Nanobody design against a bacterial HicB-like antitoxin

Target, a bacterial protein containing a HicB-like antitoxin domain: MTKSYTYRTIIEPDGKFFHGYVPALSGCHTFGKTIAETKRHLKDAIEVYIESLIQEKKIIPSDASFESFETVSFPYPHKVYA

Starting nanobody, numbered sequentially rather than by an antibody scheme: QVQLQESGGGLVQSGGSLRLSCAASRNISSLDFMGWYRQAPGNQRELVASITKVGRINYVDSVKGRFTISRDIAENTVYLQMNSLNPEDTAVYYCKGISQRNGRADYYWGKGTQVTVSS

The two are predicted to dock like this:
């Protein structure tokens, strides 16, 4: 029998690497050279994290968070340097 | 709020060793991630070693086998033992902490400590 767990992941630039973490899973972090690699590493990290919780008979956190993206526009000119 | 303070940097000859310490102002068991980063002049700050709340450790390839990250929860301190140092390790070393809570992450950085490796 298979049970699925779904989590949001965050990947942020970190110098020449990318740092990935799972907001709902405290301590679940990884790194990768690309976004794609970091996604793969996060999946592996989540699997290990969940397996550990199952083996220790601990509660597995769920991710019930809501996400939204908002765009704001300014009529007054200004410069933004990314 | 967590304040981080690095110490243990200095000048060392190639092949030598240094031990860096990162003292936290609050219980480090509340930090989900702690890591050592370094920045050489003209370069971006880069990961060196990290340890998570659950004990997962990562190293960048260039330091594997030479550097060891560890922590002492009772002393609220994270360490970086640096052995077999070479001039390419010369940089300012920074301590980073992350706390995760209710789907949020807060980031903390120390002021840095200089490590200079002479040839």
């Amino acid at each position: 029998m298979t049970k699925s767990y779904t989590y949001r992941t965050i990947i942020e630039p970190d110098g020449k690497f990318f740092h990935g973490y799972v907001p709902a899973l405290s301590g679940c972090h990884t790194f990768g050279k690309t976004i794609a690699e970091t996604k793969r590493h996060l999946k592996d990290a989540i699997e290990v994290y969940i397996e550990s919780l199952i083996q220790e008979k601990k509660i597995i956190p769920s991710d019930a968070s809501f996400e939204s993206f908002e765009t704001v526009s300014f009529p007054y000119p200004h410069k933004v340097y990314a | 709020q967590v304040q981080l303070q690095e110490s243990g940097g200095g000048l060392v000859q190639s092949g030598g060793s240094l031990r860096l310490s990162c003292a936290a102002s609050r219980n480090i068991s509340s930090l989900d991630f702690m890591g050592w980063y370094r920045q050489a002049p003209g370069n971006q700050r880069e990961l060196v070693a990290s340890i998570t709340k659950v004990g997962r450790i990562n190293y960048v390839d260039s330091v594997k086998g030479r550097f060891t990250i560890s922590r002492d929860i009772a002393e609220n301190t994270v360490y970086l033992q640096m052995n077999s140092l070479n001039p390419e390790d010369t940089a300012v070393y920074y301590c980073k902490g992350i706390s995760q809570r209710n789907g949020r992450a807060d980031y903390y950085w120390g002021k840095g400590t200089q490590v200079t490796v002479s040839s």

All structures and outcomes here are computational predictions, and none comes from an experiment.

1. The first variant makes the swaps F33N in CDR1, V54L and N58Y in CDR2, and A105P in CDR3. In the starting binder, Phe33 rests on target His29 and Phe31, Val54 grazes target Gly27 and Tyr49, Asn58 has no lasting partner, and Ala105 lies against target Tyr21. The variant scores far above the start and becomes the incumbent, the design on which further swaps are made. Tyr58 now covers target Phe31, Gly32 and His41, and Leu54 settles against target Tyr49. Asn33 keeps only target His29, while Pro105 stays on target Tyr21. Binder Ser50, Thr52 and Arg56 also gain contacts, suggesting that CDR2 seats more fully, though no single swap can take the credit.

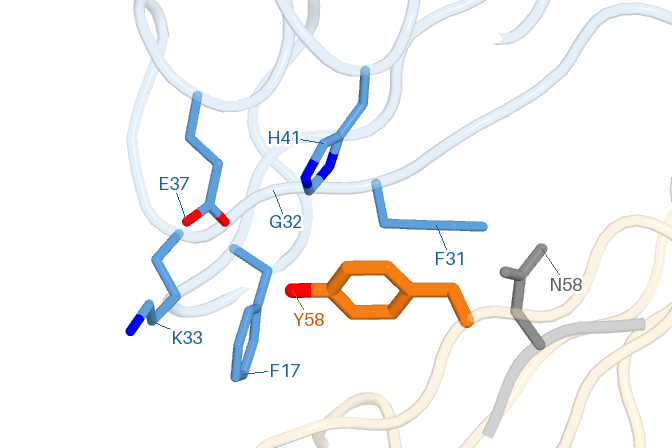
N58Y near target Phe31, Gly32 and His41, with the old side chain gray, the new one orange and target residues blue. The close-ups each come from a single predicted structure, whose polar contacts are dashed; a bond that most other predictions lack is treated as absent in the text.

2. D32L replaces a CDR1 aspartate that hydrogen-bonds to target Ser26 and touches Gly27, and T52Y replaces a CDR2 threonine lying against target His29. The pair scores far below the incumbent and is dropped. No reliable bound arrangement emerges. Leucine's side chain cannot hydrogen-bond, and tyrosine may be too bulky beside the target histidine.

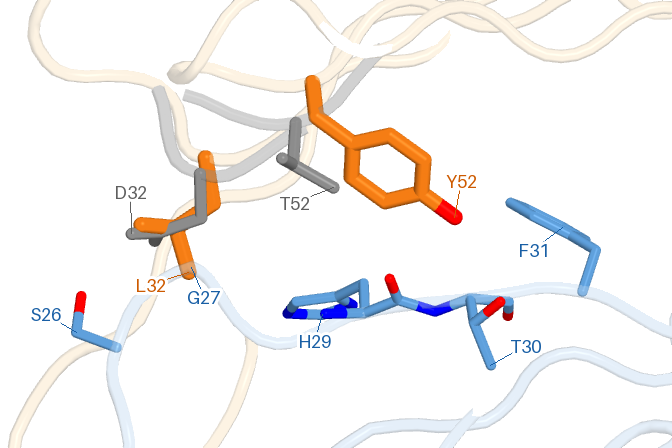
T52Y and D32L with target Ser26, Gly27 and His29.

3. L54Y changes the leucine on target Tyr49, while G103R changes a CDR3 glycine that skims target Tyr21 and Pro23. The incumbent stays, as this variant scores far below it. The binder cannot be placed with confidence, so contacts offer no explanation. One possibility is that CDR3 needs glycine's flexibility or small size here.

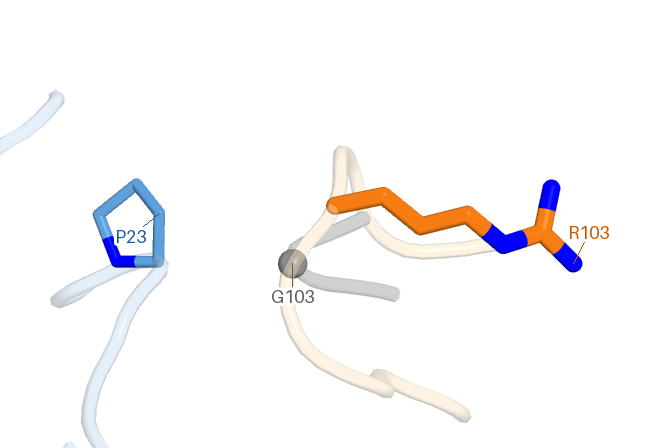
G103R beside target Pro23.

4. K53V and Y58I in CDR2 come with I98V and Q100F in CDR3. Lys53 touches target Gly27, Tyr58 covers the patch around target Phe31, and Ile98 leans on target His29. Gln100 hydrogen-bonds to that histidine and to the backbone of target Val22 and Pro23. The result is far below the incumbent, and nothing is kept. With no dependable complex to inspect, the cause is uncertain, but phenylalanine cannot supply glutamine's hydrogen bonds and isoleucine lacks tyrosine's broad ring.

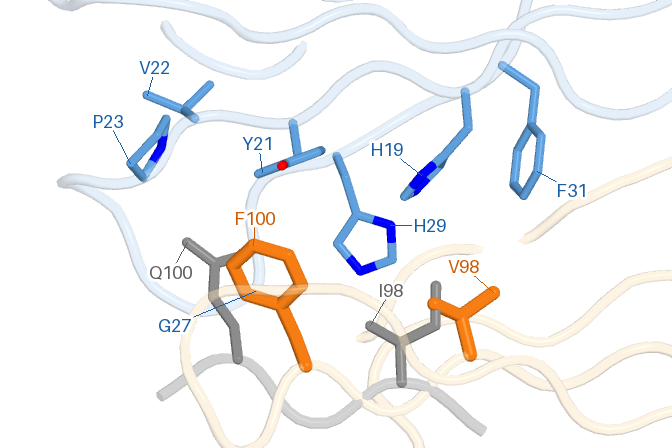
Q100F and I98V near target Val22, Pro23 and His29.

5. L54Y is paired with Y58T, altering the CDR2 residues that meet target Tyr49 and the target's Phe31 patch, respectively. This variant scores far below the incumbent and is set aside. Its position on the target is unresolved. Threonine is plausibly too short to span the surface that the binder's Tyr58 covers.

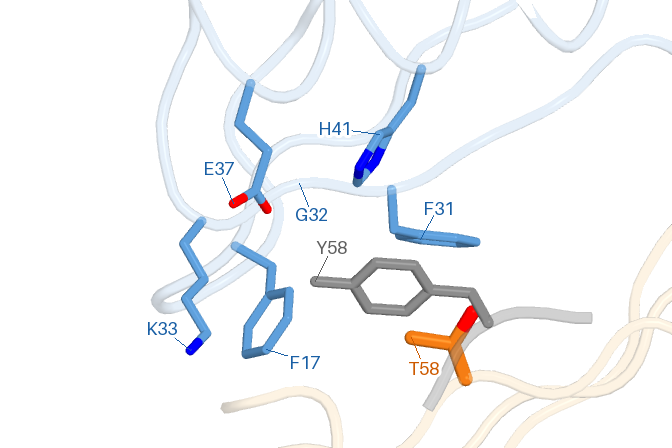
Y58T with target Phe31, Gly32 and His41.

6. The swaps here are D32Y, R56T and I98V. Asp32 bonds to target Ser26, Arg56 in CDR2 bonds to the backbone of target His41 and touches Ala45, and Ile98 contacts target His29. Scoring far below the incumbent, the combination is discarded. It yields no trustworthy complex. Losing the aspartate's hydrogen bond or trimming the nonpolar contact with the histidine could each contribute.

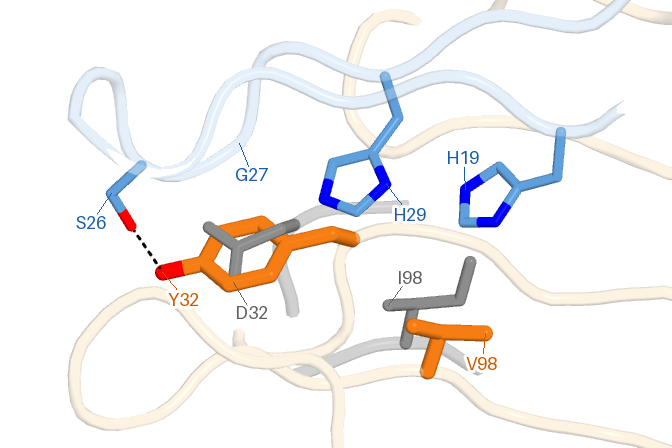
D32Y and I98V beside target Ser26, Gly27 and His29.

7. L54I, R56V and R104I are made together. Leu54 sits on target Tyr49, Arg56 reaches target His41 and Ala45, and Arg104 in CDR3 has no regular contact. The variant scores above the incumbent and replaces it, carrying all three swaps forward. Ile54 touches both Val48 and Tyr49 of the target, and Val56 trades the arginine's contacts for target Val48. Ile104 remains unengaged, while binder Tyr107 adds a contact with target His19. Compact, branched side chains may suit this nonpolar stretch of target helix well enough to offset a lost hydrogen bond.

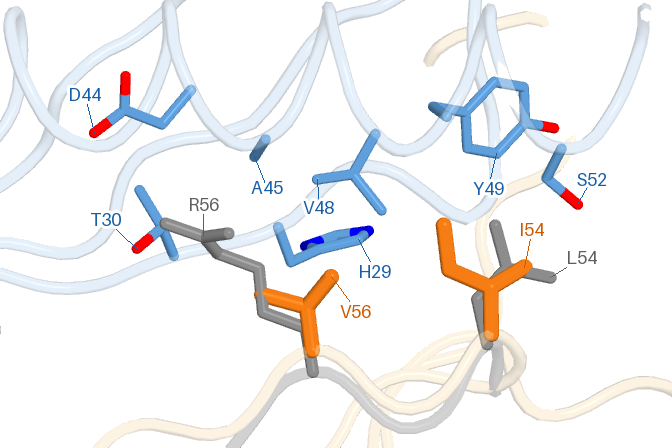
R56V and L54I with target Ala45, Val48 and Tyr49.

8. T52S, Y58H and K96H alter the threonine on target His29, the tyrosine on the target's Phe31 patch, and a CDR3 lysine with no stable partner in the incumbent. Together they score far below it, and the variant is dropped. Ser52 hydrogen-bonds to the backbone of target Gly27, and His96 finds no partner. His58 holds target Phe31 but loses Gly32 and His41, and binder Glu46 leaves target Lys16. The smaller ring at position 58 is a reasonable suspect.

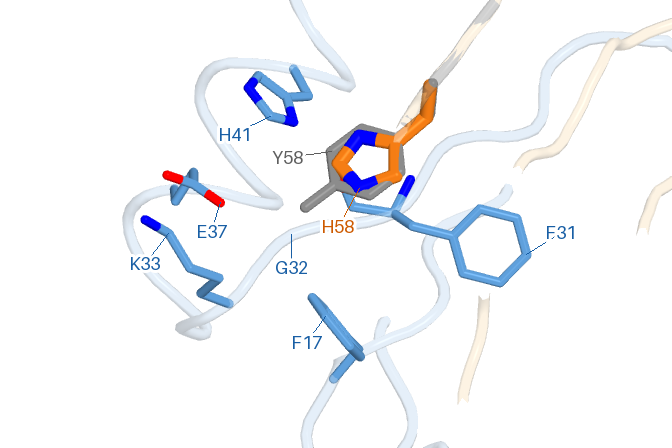
Y58H near target Phe31, Gly32 and His41.

9. N33F and P105A restore starting residues, accompanied by Y58F and G103Q. Asn33 touches target His29, Pro105 touches target Tyr21, Tyr58 spans the target's Phe31 patch, and Gly103 brushes target Tyr21 and Pro23. The variant lands far below the incumbent and is not kept. Yet Phe33 reaches target His19, His29 and Phe31, Gln103 hydrogen-bonds to target Arg8 and Ser65, and Ala105 retains target Tyr21. Phe58 meets target Phe17 and Phe31 but loses Gly32 and His41, while binder Glu46, Ser50 and Ile54 also shed contacts. The tyrosine hydroxyl may help position CDR2, or the added bulk elsewhere may shift the binder.

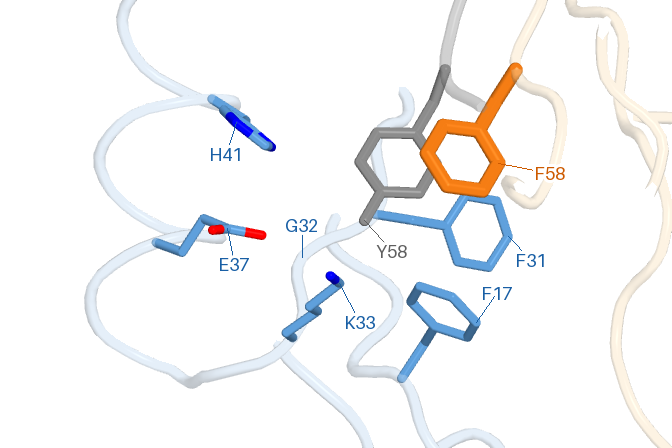
Y58F among target Phe17, Phe31, Gly32 and His41.

10. S50R and Y58A change two CDR2 residues on target Phe31. In CDR3, Q100R changes the glutamine bonded to target Val22, Pro23 and His29, and Y107W changes a tyrosine bonded to target Glu12. This set scores far below the incumbent, which stands. No convincing placement is found. Arginine may not fit where serine or glutamine sits, and alanine removes the ring at position 58 altogether.

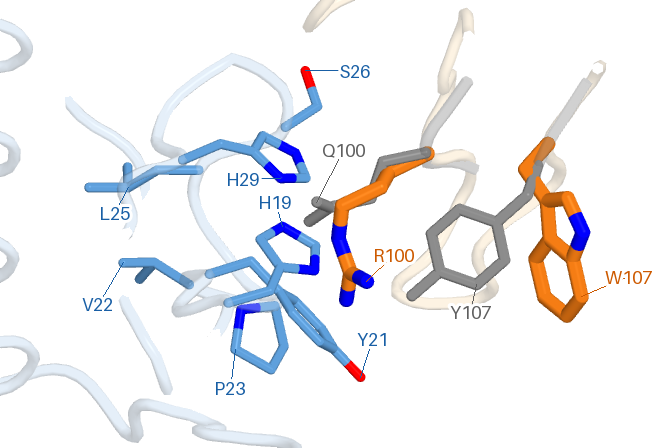
Q100R and Y107W, with the variant laid onto the earlier design's pose, near target His19, Val22, Pro23 and His29.

11. This variant combines D32N, K53Q, V56Y and Y58M. Asp32 and Lys53 both hydrogen-bond to target Ser26, Val56 meets target Val48, and Tyr58 lies across the target's Phe31 patch. It scores far below the incumbent and is discarded. Asn32 stays against target Ser26 and Gly27 without the hydrogen bond. Gln53, Tyr56 and Met58 make only glancing contacts, and binder Glu46 loses target Lys16. The interface appears to loosen in several places at once.

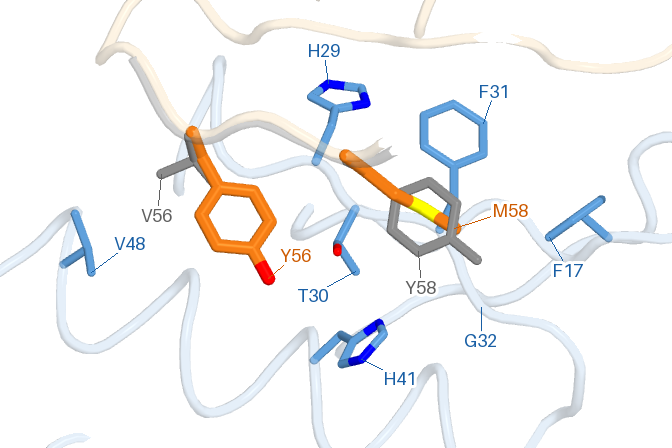
Y58M and V56Y with target Phe31, His41 and Val48.

12. D32I removes the aspartate bonded to target Ser26, and S50A removes the hydroxyl from the serine on target Phe31. The two score far below the incumbent, and neither is retained. Ala50 still touches target Phe31, but Ile32 has no lasting contact. Binder Lys53 loses its bond to target Ser26 and binder Glu46 leaves target Lys16, although Gln100 gains a bond to the backbone of target Gly27. The likelier cause is the nonpolar residue at position 32, facing a polar target loop.

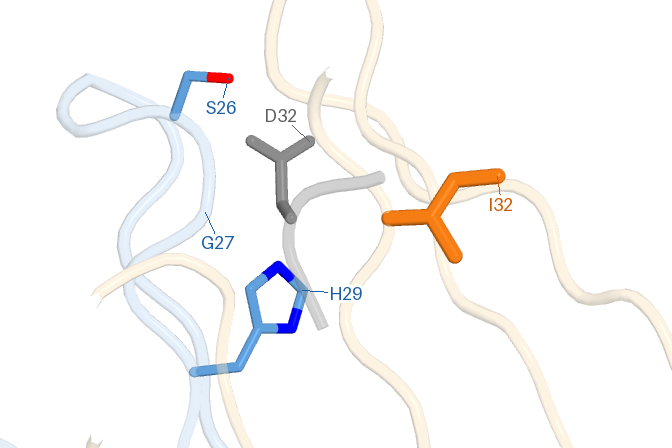
D32I beside target Ser26, Gly27 and His29.

13. S50D, V56S, Y58R and I98Y arrive together. Ser50 and Tyr58 share target Phe31, Val56 contacts target Val48, and Ile98 contacts target His29. The incumbent holds, with the variant scoring far below it. The predicted complex is too uncertain to interpret. Burying charges against the target's phenylalanine would probably be costly, and serine offers little to a nonpolar helix face.

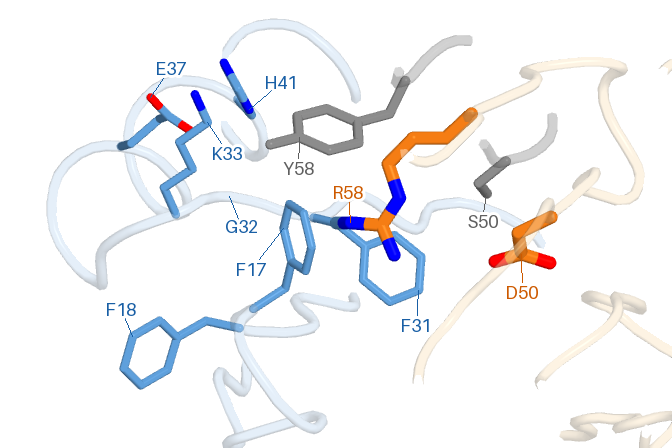
Y58R and S50D near target Phe17, Phe31 and His41.

14. D32H, N33Y, S50W and T52Y put rings at four binder positions. Asp32 faces target Ser26, Asn33 and Thr52 touch target His29, and Ser50 touches target Phe31. The variant scores far below the incumbent and goes no further. It has no well-defined bound position. Crowding is a plausible reason, since short side chains already reach the target from these sites.

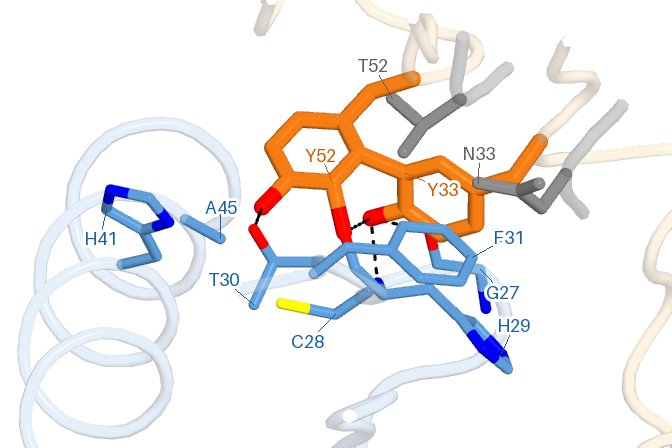
T52Y and N33Y with target Gly27, His29 and Phe31.

15. V56D and I98H replace the valine on target Val48 and the isoleucine on target His29. Far below the incumbent is where this pair scores, so it is dropped. The binder's orientation cannot be established. Both swaps turn a hydrocarbon contact polar, and aspartate in particular may pay heavily for shedding water beside the target valine.

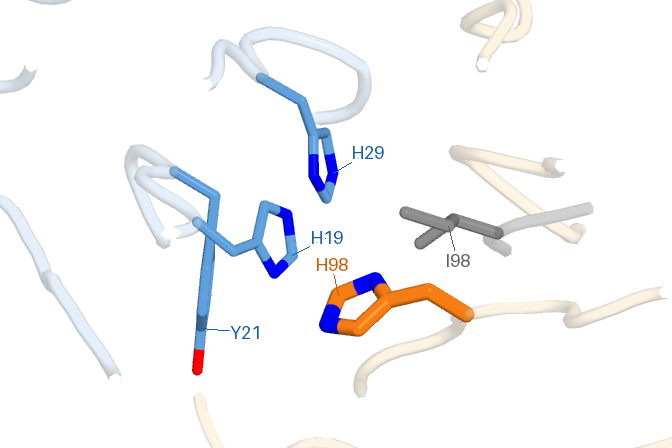
I98H among target His19, Tyr21 and His29.

16. T52S shortens the threonine on target His29, and I54L reshapes the isoleucine on target Val48 and Tyr49. The variant scores above the incumbent and takes its place. Ser52 only grazes target Gly27 and His29, Leu54 keeps only target Tyr49, and binder Lys53 loses target Ser26 and Gly27. These reduced contacts do not explain the gain. The result does suggest that T52S was not the main problem in variant 8.

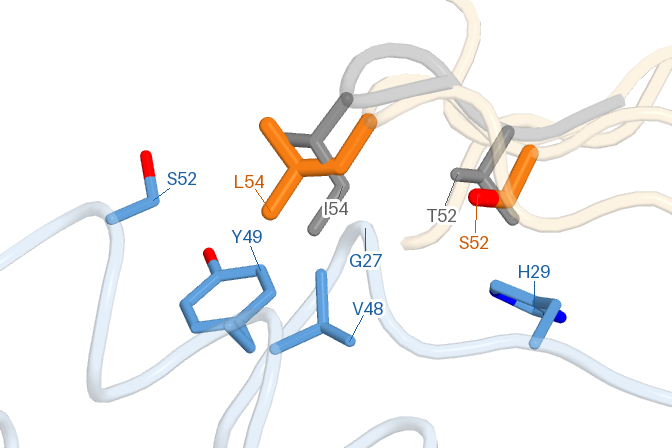
I54L and T52S with target Gly27, His29, Val48 and Tyr49.

17. L54Y changes the leucine on target Tyr49, and Y107H changes the tyrosine that bonds to target Glu12 and touches His19. The variant scores about level with the incumbent, which is retained. Tyr54 contacts target Tyr49 and Ser52, His107 only brushes target Glu12 and His19, and binder Glu46 loses a bond to the backbone of target Lys16. A gain may cancel a loss, or both swaps may matter little. Tyrosine can evidently fit at position 54 in this setting, which shifts suspicion toward G103R and Y58T in variants 3 and 5.

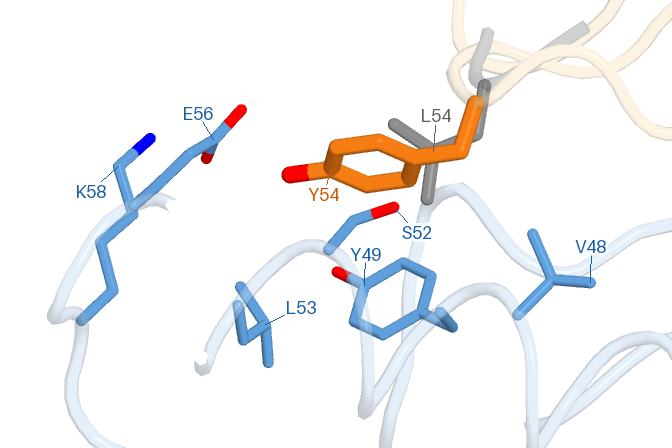
L54Y near target Val48, Tyr49 and Ser52.

The best design is variant 16, which scores far above the start and has a confidently predicted interface. It carries F33N, T52S, V54L, R56V, N58Y, R104I and A105P.

Final sequence: QVQLQESGGGLVQSGGSLRLSCAASRNISSLDNMGWYRQAPGNQRELVASISKLGVIYYVDSVKGRFTISRDIAENTVYLQMNSLNPEDTAVYYCKGISQRNGIPDYYWGKGTQVTVSS

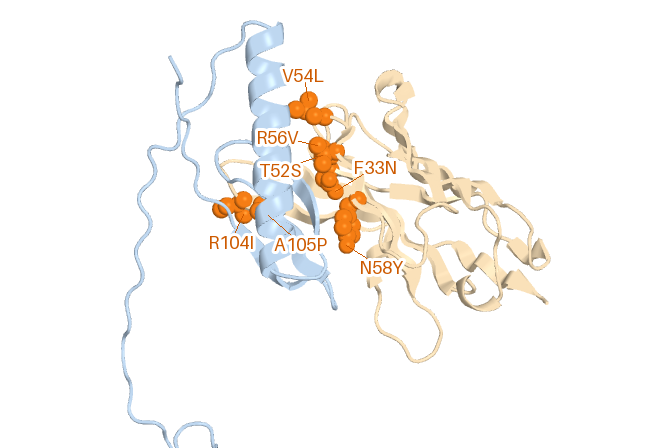
The whole final complex, with the target pale blue, the binder pale orange and side chains that differ from the start as orange spheres.

The predictions favor a binder that covers the target strand bearing His29 and Phe31 and extends onto the nearby helix. In CDR2, that means Tyr58 across target Phe31, Gly32 and His41, a small Ser50 beside it, and nonpolar residues at 54 and 56 against target Tyr49 and Val48. Every variant that replaces Tyr58 scores far below its incumbent, although none changes it alone. Position 54 is more permissive, accommodating leucine, isoleucine and, in one setting, tyrosine.

Around target His29 and the preceding loop, the favored binder residues are a small Asn33 and Ser52, a nonpolar Ile98, and the hydrogen-bonding Asp32 and Gln100. Pro105 rests on target Tyr21, and Tyr107 bonds to target Glu12, though that bond may be dispensable. The unchanged framework completes the modelled interface: Tyr37 and Glu46 bond to target Asp14 and Lys16, Leu47 and Val60 contact target Phe17, and Asp61 forms a salt bridge with target Lys33.

As far as grouped swaps can show, the predictions disfavor bulky residues at binder positions 33, 50, 52 and 103, new charges against target Phe31 or Val48, and the loss of the binder's Asp32, Tyr58, Ile98 or Gln100.